User: The target is a pentatricopeptide repeat-containing protein.

Target sequence: MNEQVQPNPVTFLSLLSACSHSGLVTEGCNIFYSMKWGFGIEPGLDHHTCMVDLLGRNGMLNEALAIILKMIVLPDSRIWGALLSASRVYGNRRFGEYAAERLLELEPHNAGYYTLLSNIKASVGSWNEVEELRRMMSEKDLKKKPGWSCIEVNGVIQGFVSGDISHTESEELGLLHGVGESI

Starting minibinder: SSEELSPEEIAEILKEASPLFKPGESFFVTIILILLVSGLPKEKLRKFAKKYDQPDKEVYLKVYEKYFNDKNILNKEFIKKFLKEVKEELKEN

Predicted starting complex, target first:
Amino acid sequence: MNEQVQPNPVTFLSLLSACSHSGLVTEGCNIFYSMKWGFGIEPGLDHHTCMVDLLGRNGMLNEALAIILKMIVLPDSRIWGALLSASRVYGNRRFGEYAAERLLELEPHNAGYYTLLSNIKASVGSWNEVEELRRMMSEKDLKKKPGWSCIEVNGVIQGFVSGDISHTESEELGLLHGVGESI
Amino acid sequence: SSEELSPEEIAEILKEASPLFKPGESFFVTIILILLVSGLPKEKLRKFAKKYDQPDKEVYLKVYEKYFNDKNILNKEFIKKFLKEVKEELKEN
Repeated sequence: MNEQVQPNPVTFLSLLSACSHSGLVTEGCNIFYSMKWGFGIEPGLDHHTCMVDLLGRNGMLNEALAIILKMIVLPDSRIWGALLSASRVYGNRRFGEYAAERLLELEPHNAGYYTLLSNIKASVGSWNEVEELRRMMSEKDLKKKPGWSCIEVNGVIQGFVSGDISHTESEELGLLHGVGESI
Repeated sequence: SSEELSPEEIAEILKEASPLFKPGESFFVTIILILLVSGLPKEKLRKFAKKYDQPDKEVYLKVYEKYFNDKNILNKEFIKKFLKEVKEELKEN
């Protein structure tokens, strides 16, 4: 904009986006923290999401989570989806489980998140929690999500079909539910 | 200025400048760079300096005031020259 003579939230978002695309973690962090501490501008949801994406793509999952937990505005499905996506890339079940639980709280009728979380719990033998998730799905009438939930929810997780545990080792397909839609 | 640096050009400058500075210096340099490319008045820079307990802030302000007598040529070469001079002045500690 020709009339911008001082930094504003759009200025910072553009700079953070450029850093994110180039993998410039240190520089992006400096820009992000300078918003509040240098210029008195509170970072918005978009700024935080850009930081989570930057940190997550570089494997810094603890730091990405810290960004989410310290934000003043409420996290949404997009930012939790970014953490989940990064967790999948780096194979971190703990962060993936945490992000999926937050996504399920935000979208309690999303069968994909129930299926994802059940797969993670099953992979570590938490069968009581798998049964609880299946009961919750049944109570909400979310059963009968065959095929696609098994194939793409996390890429590394055996799927559940229709609330029953069913193991499928077929090739992955694109997923319209869960993390894939948040990107 | 008739041309503004794009966000990508600013990120490139930061990438090239980053190895020249310690982490605490890098944070302050980032704030100074944002001020430079935003065309902010000197009073905003002084307000920032007052807010931050940065030992070398007077060096940054001294070099900033020297370079912004000539705002009409704000480009990549100008900003790189500014950052290089800040680093040299910091060495004279």

Expert: No binder here has been made or tested; all structures and outcomes are predictions.

User: With the starting design as the template, does the binder attach better after P7Y+K15F+S26L+I31N?

Expert: No, it is predicted to attach less well. In the template, binder Pro7 rests on target Ser14 and Leu15, Lys15 on target Leu24, and Ile31 on target Phe39. Polar asparagine may suit that ring poorly, but the mutant has no reliable placement and no edit is isolated.

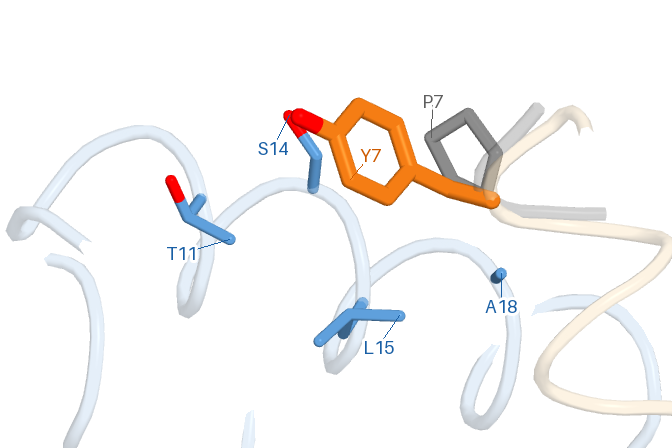
P7Y near target Ser14, Leu15 and Ala18, with the old side chain gray, the new one orange and target residues blue. The close-ups each come from a single predicted structure, whose polar contacts are dashed; the text goes by what most predictions agree on, which may be fewer bonds.

User: Is the E8R+K15L+F48Y+Y52H mutant a stronger binder?

Expert: No, it is predicted to be far weaker, with an uncertain pose. The template's Phe48 lies against target Gly38, and its Tyr52 hydrogen-bonds to the backbone of target Trp37 and Gly38. Disturbing this patch may contribute, as may the two helix 1 edits.

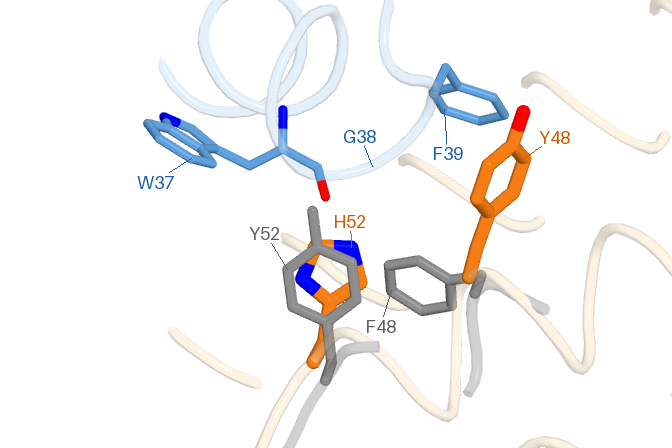
F48Y+Y52H overlaid on the template's pose, beside target Trp37, Gly38 and Phe39.

User: Does E4K+A11V+Y52K+E65D push affinity up or down?

Expert: Up, by a large predicted margin, and this becomes the template. In binder helix 1, Ala11 reaches only target Ala18, whereas Val11 also meets target Leu15, Cys19 and Leu24. Binder Lys52 gives up the tyrosine's hydrogen bonds, and positions 4 and 65 make no lasting contact. Valine filling a hydrophobic hollow is plausible, though the edits cannot be separated.

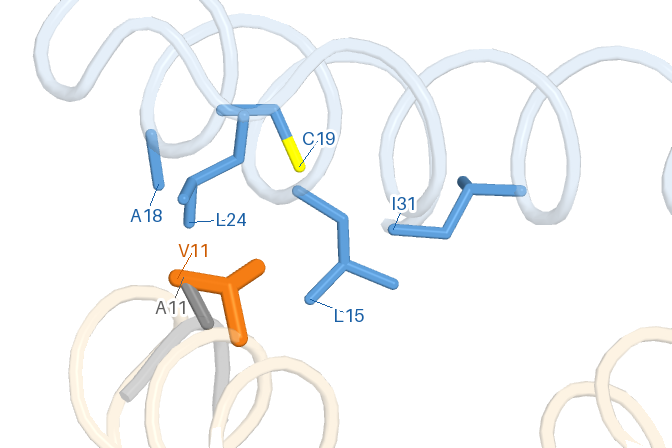
A11V among target Leu15, Ala18, Cys19 and Leu24.

User: Does I34M enhance binding?

Expert: No, it sharply reduces predicted binding. Ile34, in binder helix 2, nestles among target Pro7, Phe12, Leu15 and Phe39, while the mutant cannot be placed confidently. Methionine is hydrophobic too, so shape probably matters here.

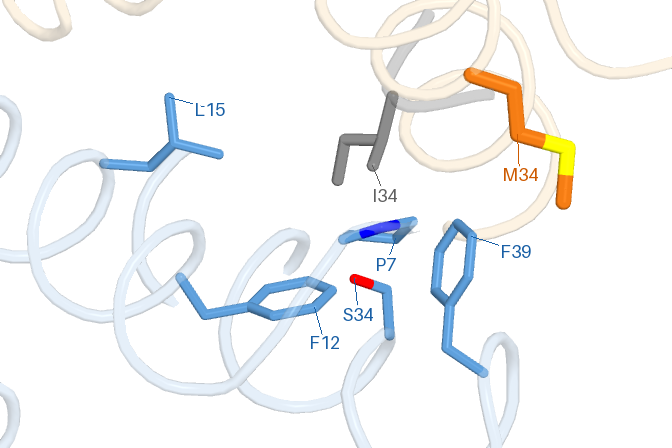
I34M overlaid on the template's pose, among target Pro7, Phe12, Leu15 and Phe39.

User: Does I10R compromise recognition of the target?

Expert: Yes, predicted recognition suffers badly, and no dependable pose emerges. Ile10 in binder helix 1 leans on target Leu15, a nonpolar neighbor that probably accommodates charged arginine poorly.

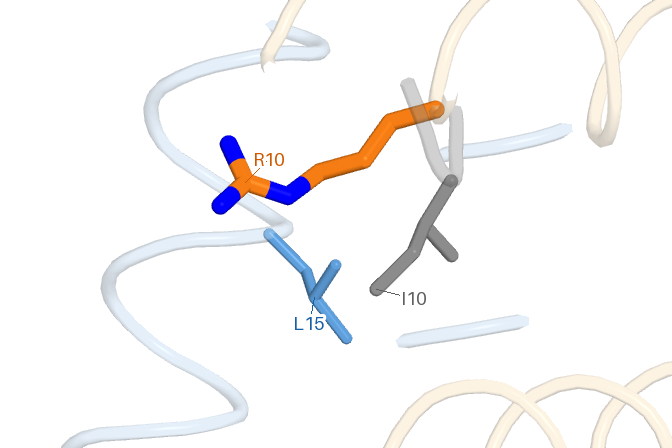
I10R overlaid on the template's pose, beside target Leu15.

User: After L14M+K15E, does the binder attach better?

Expert: No, it is expected to attach less well. Binder Met14 keeps the leucine's contact with target Ile31 and adds target Glu27, while binder Glu15 still touches target Leu24. These contacts do not explain the decline.

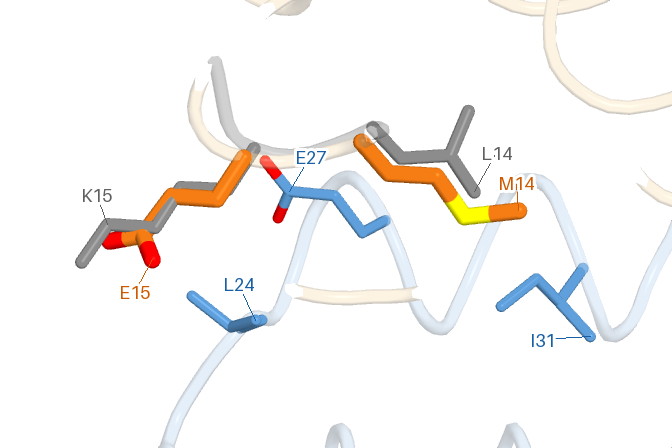
L14M+K15E beside target Leu24, Glu27 and Ile31.

User: Is the I34Q+S38D+L40F+F48V mutant a stronger binder?

Expert: No, it is modelled as much weaker, without a trustworthy pose. The template's Leu40 touches target Gln6, and its Ser38 grazes target Val5 and Pro7. Putting polar glutamine into the hydrophobic site of binder Ile34 is a likely cost, though any of the edits could contribute.

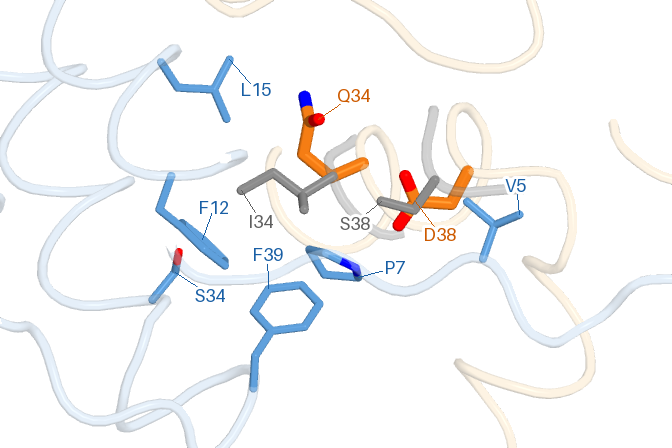
I34Q+S38D overlaid on the template's pose, near target Val5, Pro7, Phe12 and Phe39.

User: Which way does P19K+L35A move affinity?

Expert: Up, in the prediction, so this mutant is the new template. Binder Ala35 touches target Phe39 as the leucine does, binder Ile34 gains target Ile31, and position 19 has no stable contact either way. A smaller residue may let helix 2 settle closer, but neither edit is seen alone.

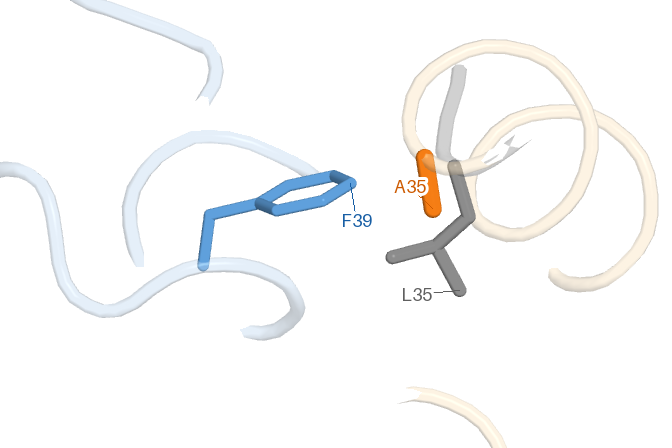
L35A beside target Phe39.

User: Does T30V+S38A+L40V+P41V enhance binding?

Expert: No, computed binding drops steeply, and the new contacts are uncertain. The template's Thr30 meets target Asn30 and Ile31, while its Ser38 and Leu40 both touch target Pro7. Losing two hydroxyls or reshaping the loop after helix 2 could be responsible.

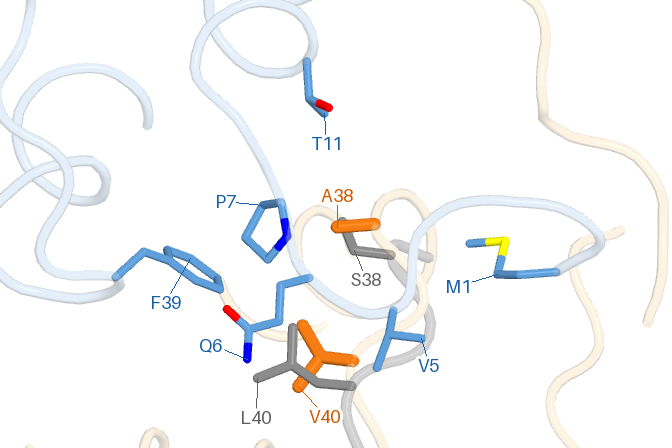
S38A+L40V near target Val5, Gln6 and Pro7.

User: Does K15R+S26A+L40I+F48V compromise recognition?

Expert: No, predicted recognition is about the same, and the template stays. Binder Arg15 adds target Glu27, Ile40 adds target Phe39, and Val48 keeps target Gly38. Binder Ala26 loses the serine's hydrogen bond to target Asn30, so gains and losses may cancel.

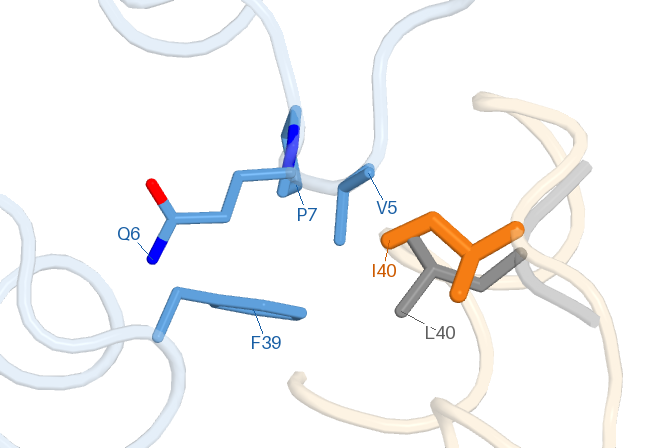
L40I near target Gln6, Pro7 and Phe39.

User: Does the binder attach better with I34Y+A35W?

Expert: No, it is predicted to attach far less well, with no clear pose. Binder Ile34 and Ala35 both already touch target Phe39, and two bulky aromatics probably overcrowd that site.

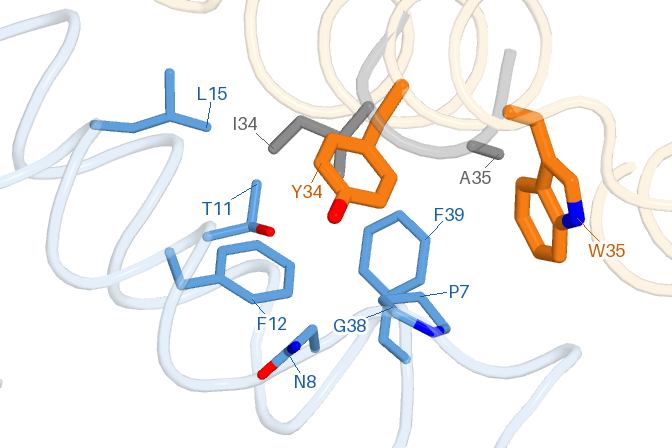
I34Y+A35W near target Pro7, Phe12, Leu15 and Phe39.

User: Is the V11F+A35D mutant a stronger binder?

Expert: No, it is computed to be far weaker, and its placement is unresolved. Phenylalanine may overfill the hollow holding binder Val11, while aspartate would put a charge where binder Ala35 meets target Phe39. Either could hurt.

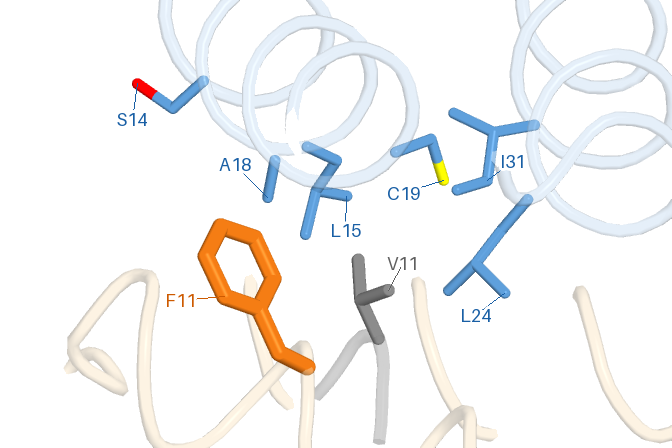
V11F overlaid on the template's pose, among target Leu15, Ala18, Cys19 and Leu24.

User: Does V11L+L40I+P41I+F48N raise or lower affinity?

Expert: It greatly lowers predicted affinity, leaving no reliable pose. Leucine may be too long where binder Val11 meets target Ala18 and Cys19. L40I also appears in the neutral mutant, but losing the binder's loop proline or making position 48 polar could matter.

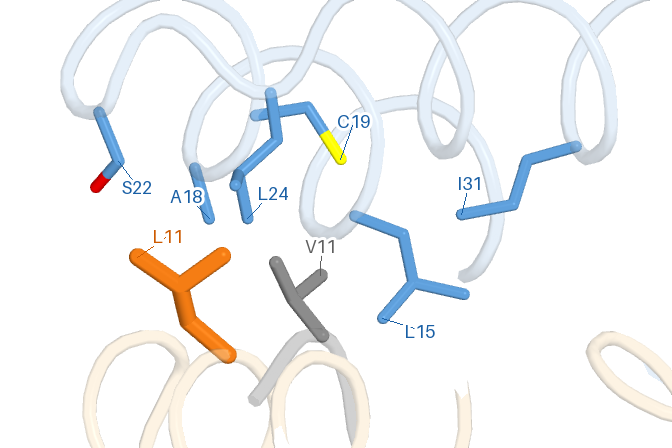
V11L among target Leu15, Ala18, Cys19 and Leu24.

User: Does D56N enhance binding?

Expert: Yes, it enhances predicted binding and joins the template. Neither side chain at this binder loop position holds a contact with the target. Elsewhere, binder Lys51 gains target Trp37 and binder Ile34 loses target Ile31. The effect seems indirect, and the contacts leave it unexplained.

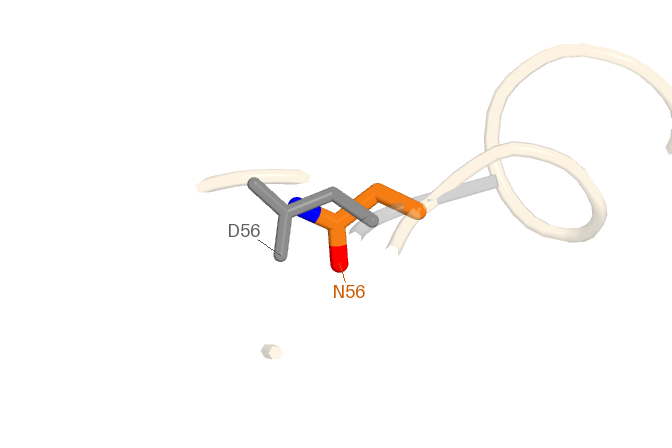
D56N, with no target residue near enough to draw.

User: Does K15Y+S18I+I31Y+F48L compromise recognition?

Expert: Yes, modelled recognition is severely compromised, and the pose is in doubt. Binder Ser18 hydrogen-bonds to target Glu27, which an isoleucine side chain cannot do. Tyrosine may also crowd the spot where binder Ile31 meets target Ser34, Gly38 and Phe39, though no single cause is established.

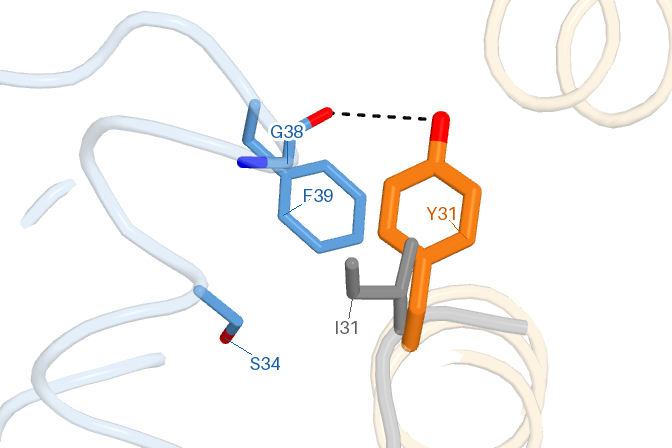
I31Y beside target Ser34, Gly38 and Phe39.

User: After L74Q, does the binder attach better?

Expert: No, it is predicted to attach about as before, so the template is kept. This binder loop position has no persistent target contact with either residue. Binder Leu40 loses target Gln6 and binder Lys51 loses target Trp37, at no evident cost.

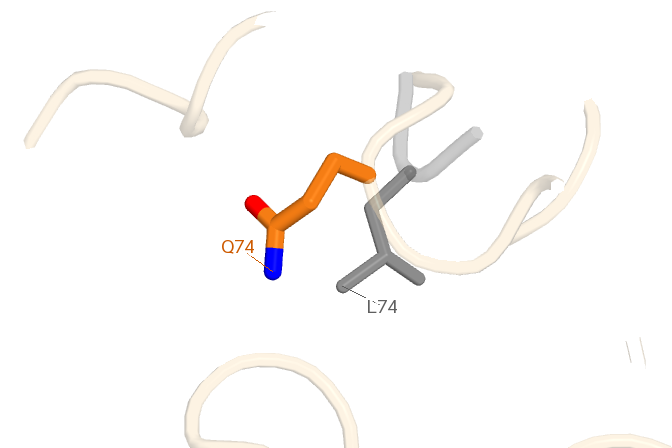
L74Q, with no target residue close enough to show.

User: Is the I34L+K51R mutant a stronger binder?

Expert: No, it is predicted to be much weaker. Binder Leu34 keeps target Phe39 but loses target Pro7, Phe12 and Leu15, and binder Arg51 loses target Trp37. Since the Trp37 contact also disappears harmlessly with L74Q, leucine's different branching is the likelier cause.

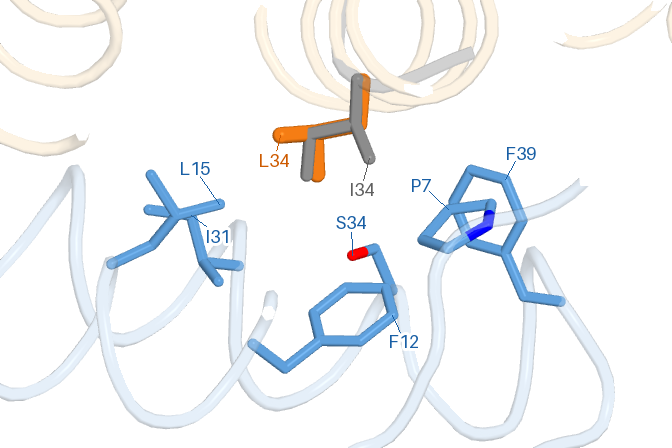
I34L near target Pro7, Phe12, Leu15 and Phe39.

User: Which design is best overall, and what does this target want?

Expert: The best carries E4K+A11V+P19K+L35A+Y52K+D56N+E65D. It is predicted to bind far better than the start, with a confidently modelled interface.

Final sequence: SSEKLSPEEIVEILKEASKLFKPGESFFVTIILIALVSGLPKEKLRKFAKKKDQPNKEVYLKVYDKYFNDKNILNKEFIKKFLKEVKEELKEN

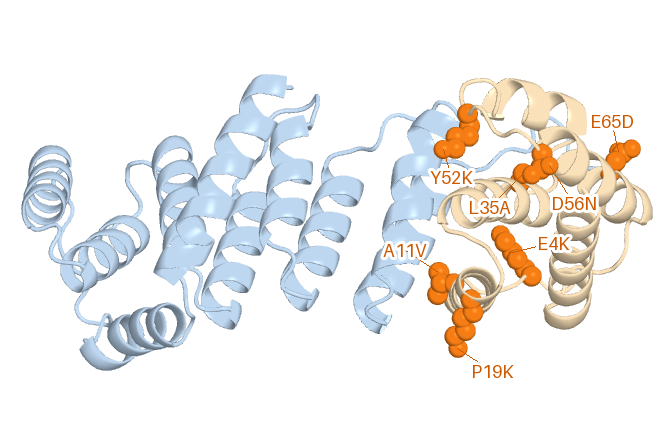
The final complex, with the target pale blue, the binder pale orange and side chains that differ from the start as orange spheres.

The predictions favor closely fitted hydrophobic side chains on binder helices 1 and 2. Helix 1 offers Ile10 to target Leu15 and a compact Val11 to target Leu15, Ala18, Cys19 and Leu24, with Ser18 hydrogen-bonding to target Glu27. Helix 2 sets Ile34 among target Pro7, Phe12, Leu15 and Phe39, with Ile31 and a small Ala35 also against that last ring. Binder Phe27 and Thr30 cover target Asn30.

Binder positions 15, 26, 40 and 48 tolerate some change, the Tyr52 hydrogen bonds appear dispensable, and asparagine is favored over aspartate at 56. The predictions argue most clearly against arginine at 10 and against replacing Ile34, even with another hydrophobic residue. On evidence from combined edits only, they also discourage residues larger than valine at 11, polar or aromatic ones at 31, and bulk or charge at 35.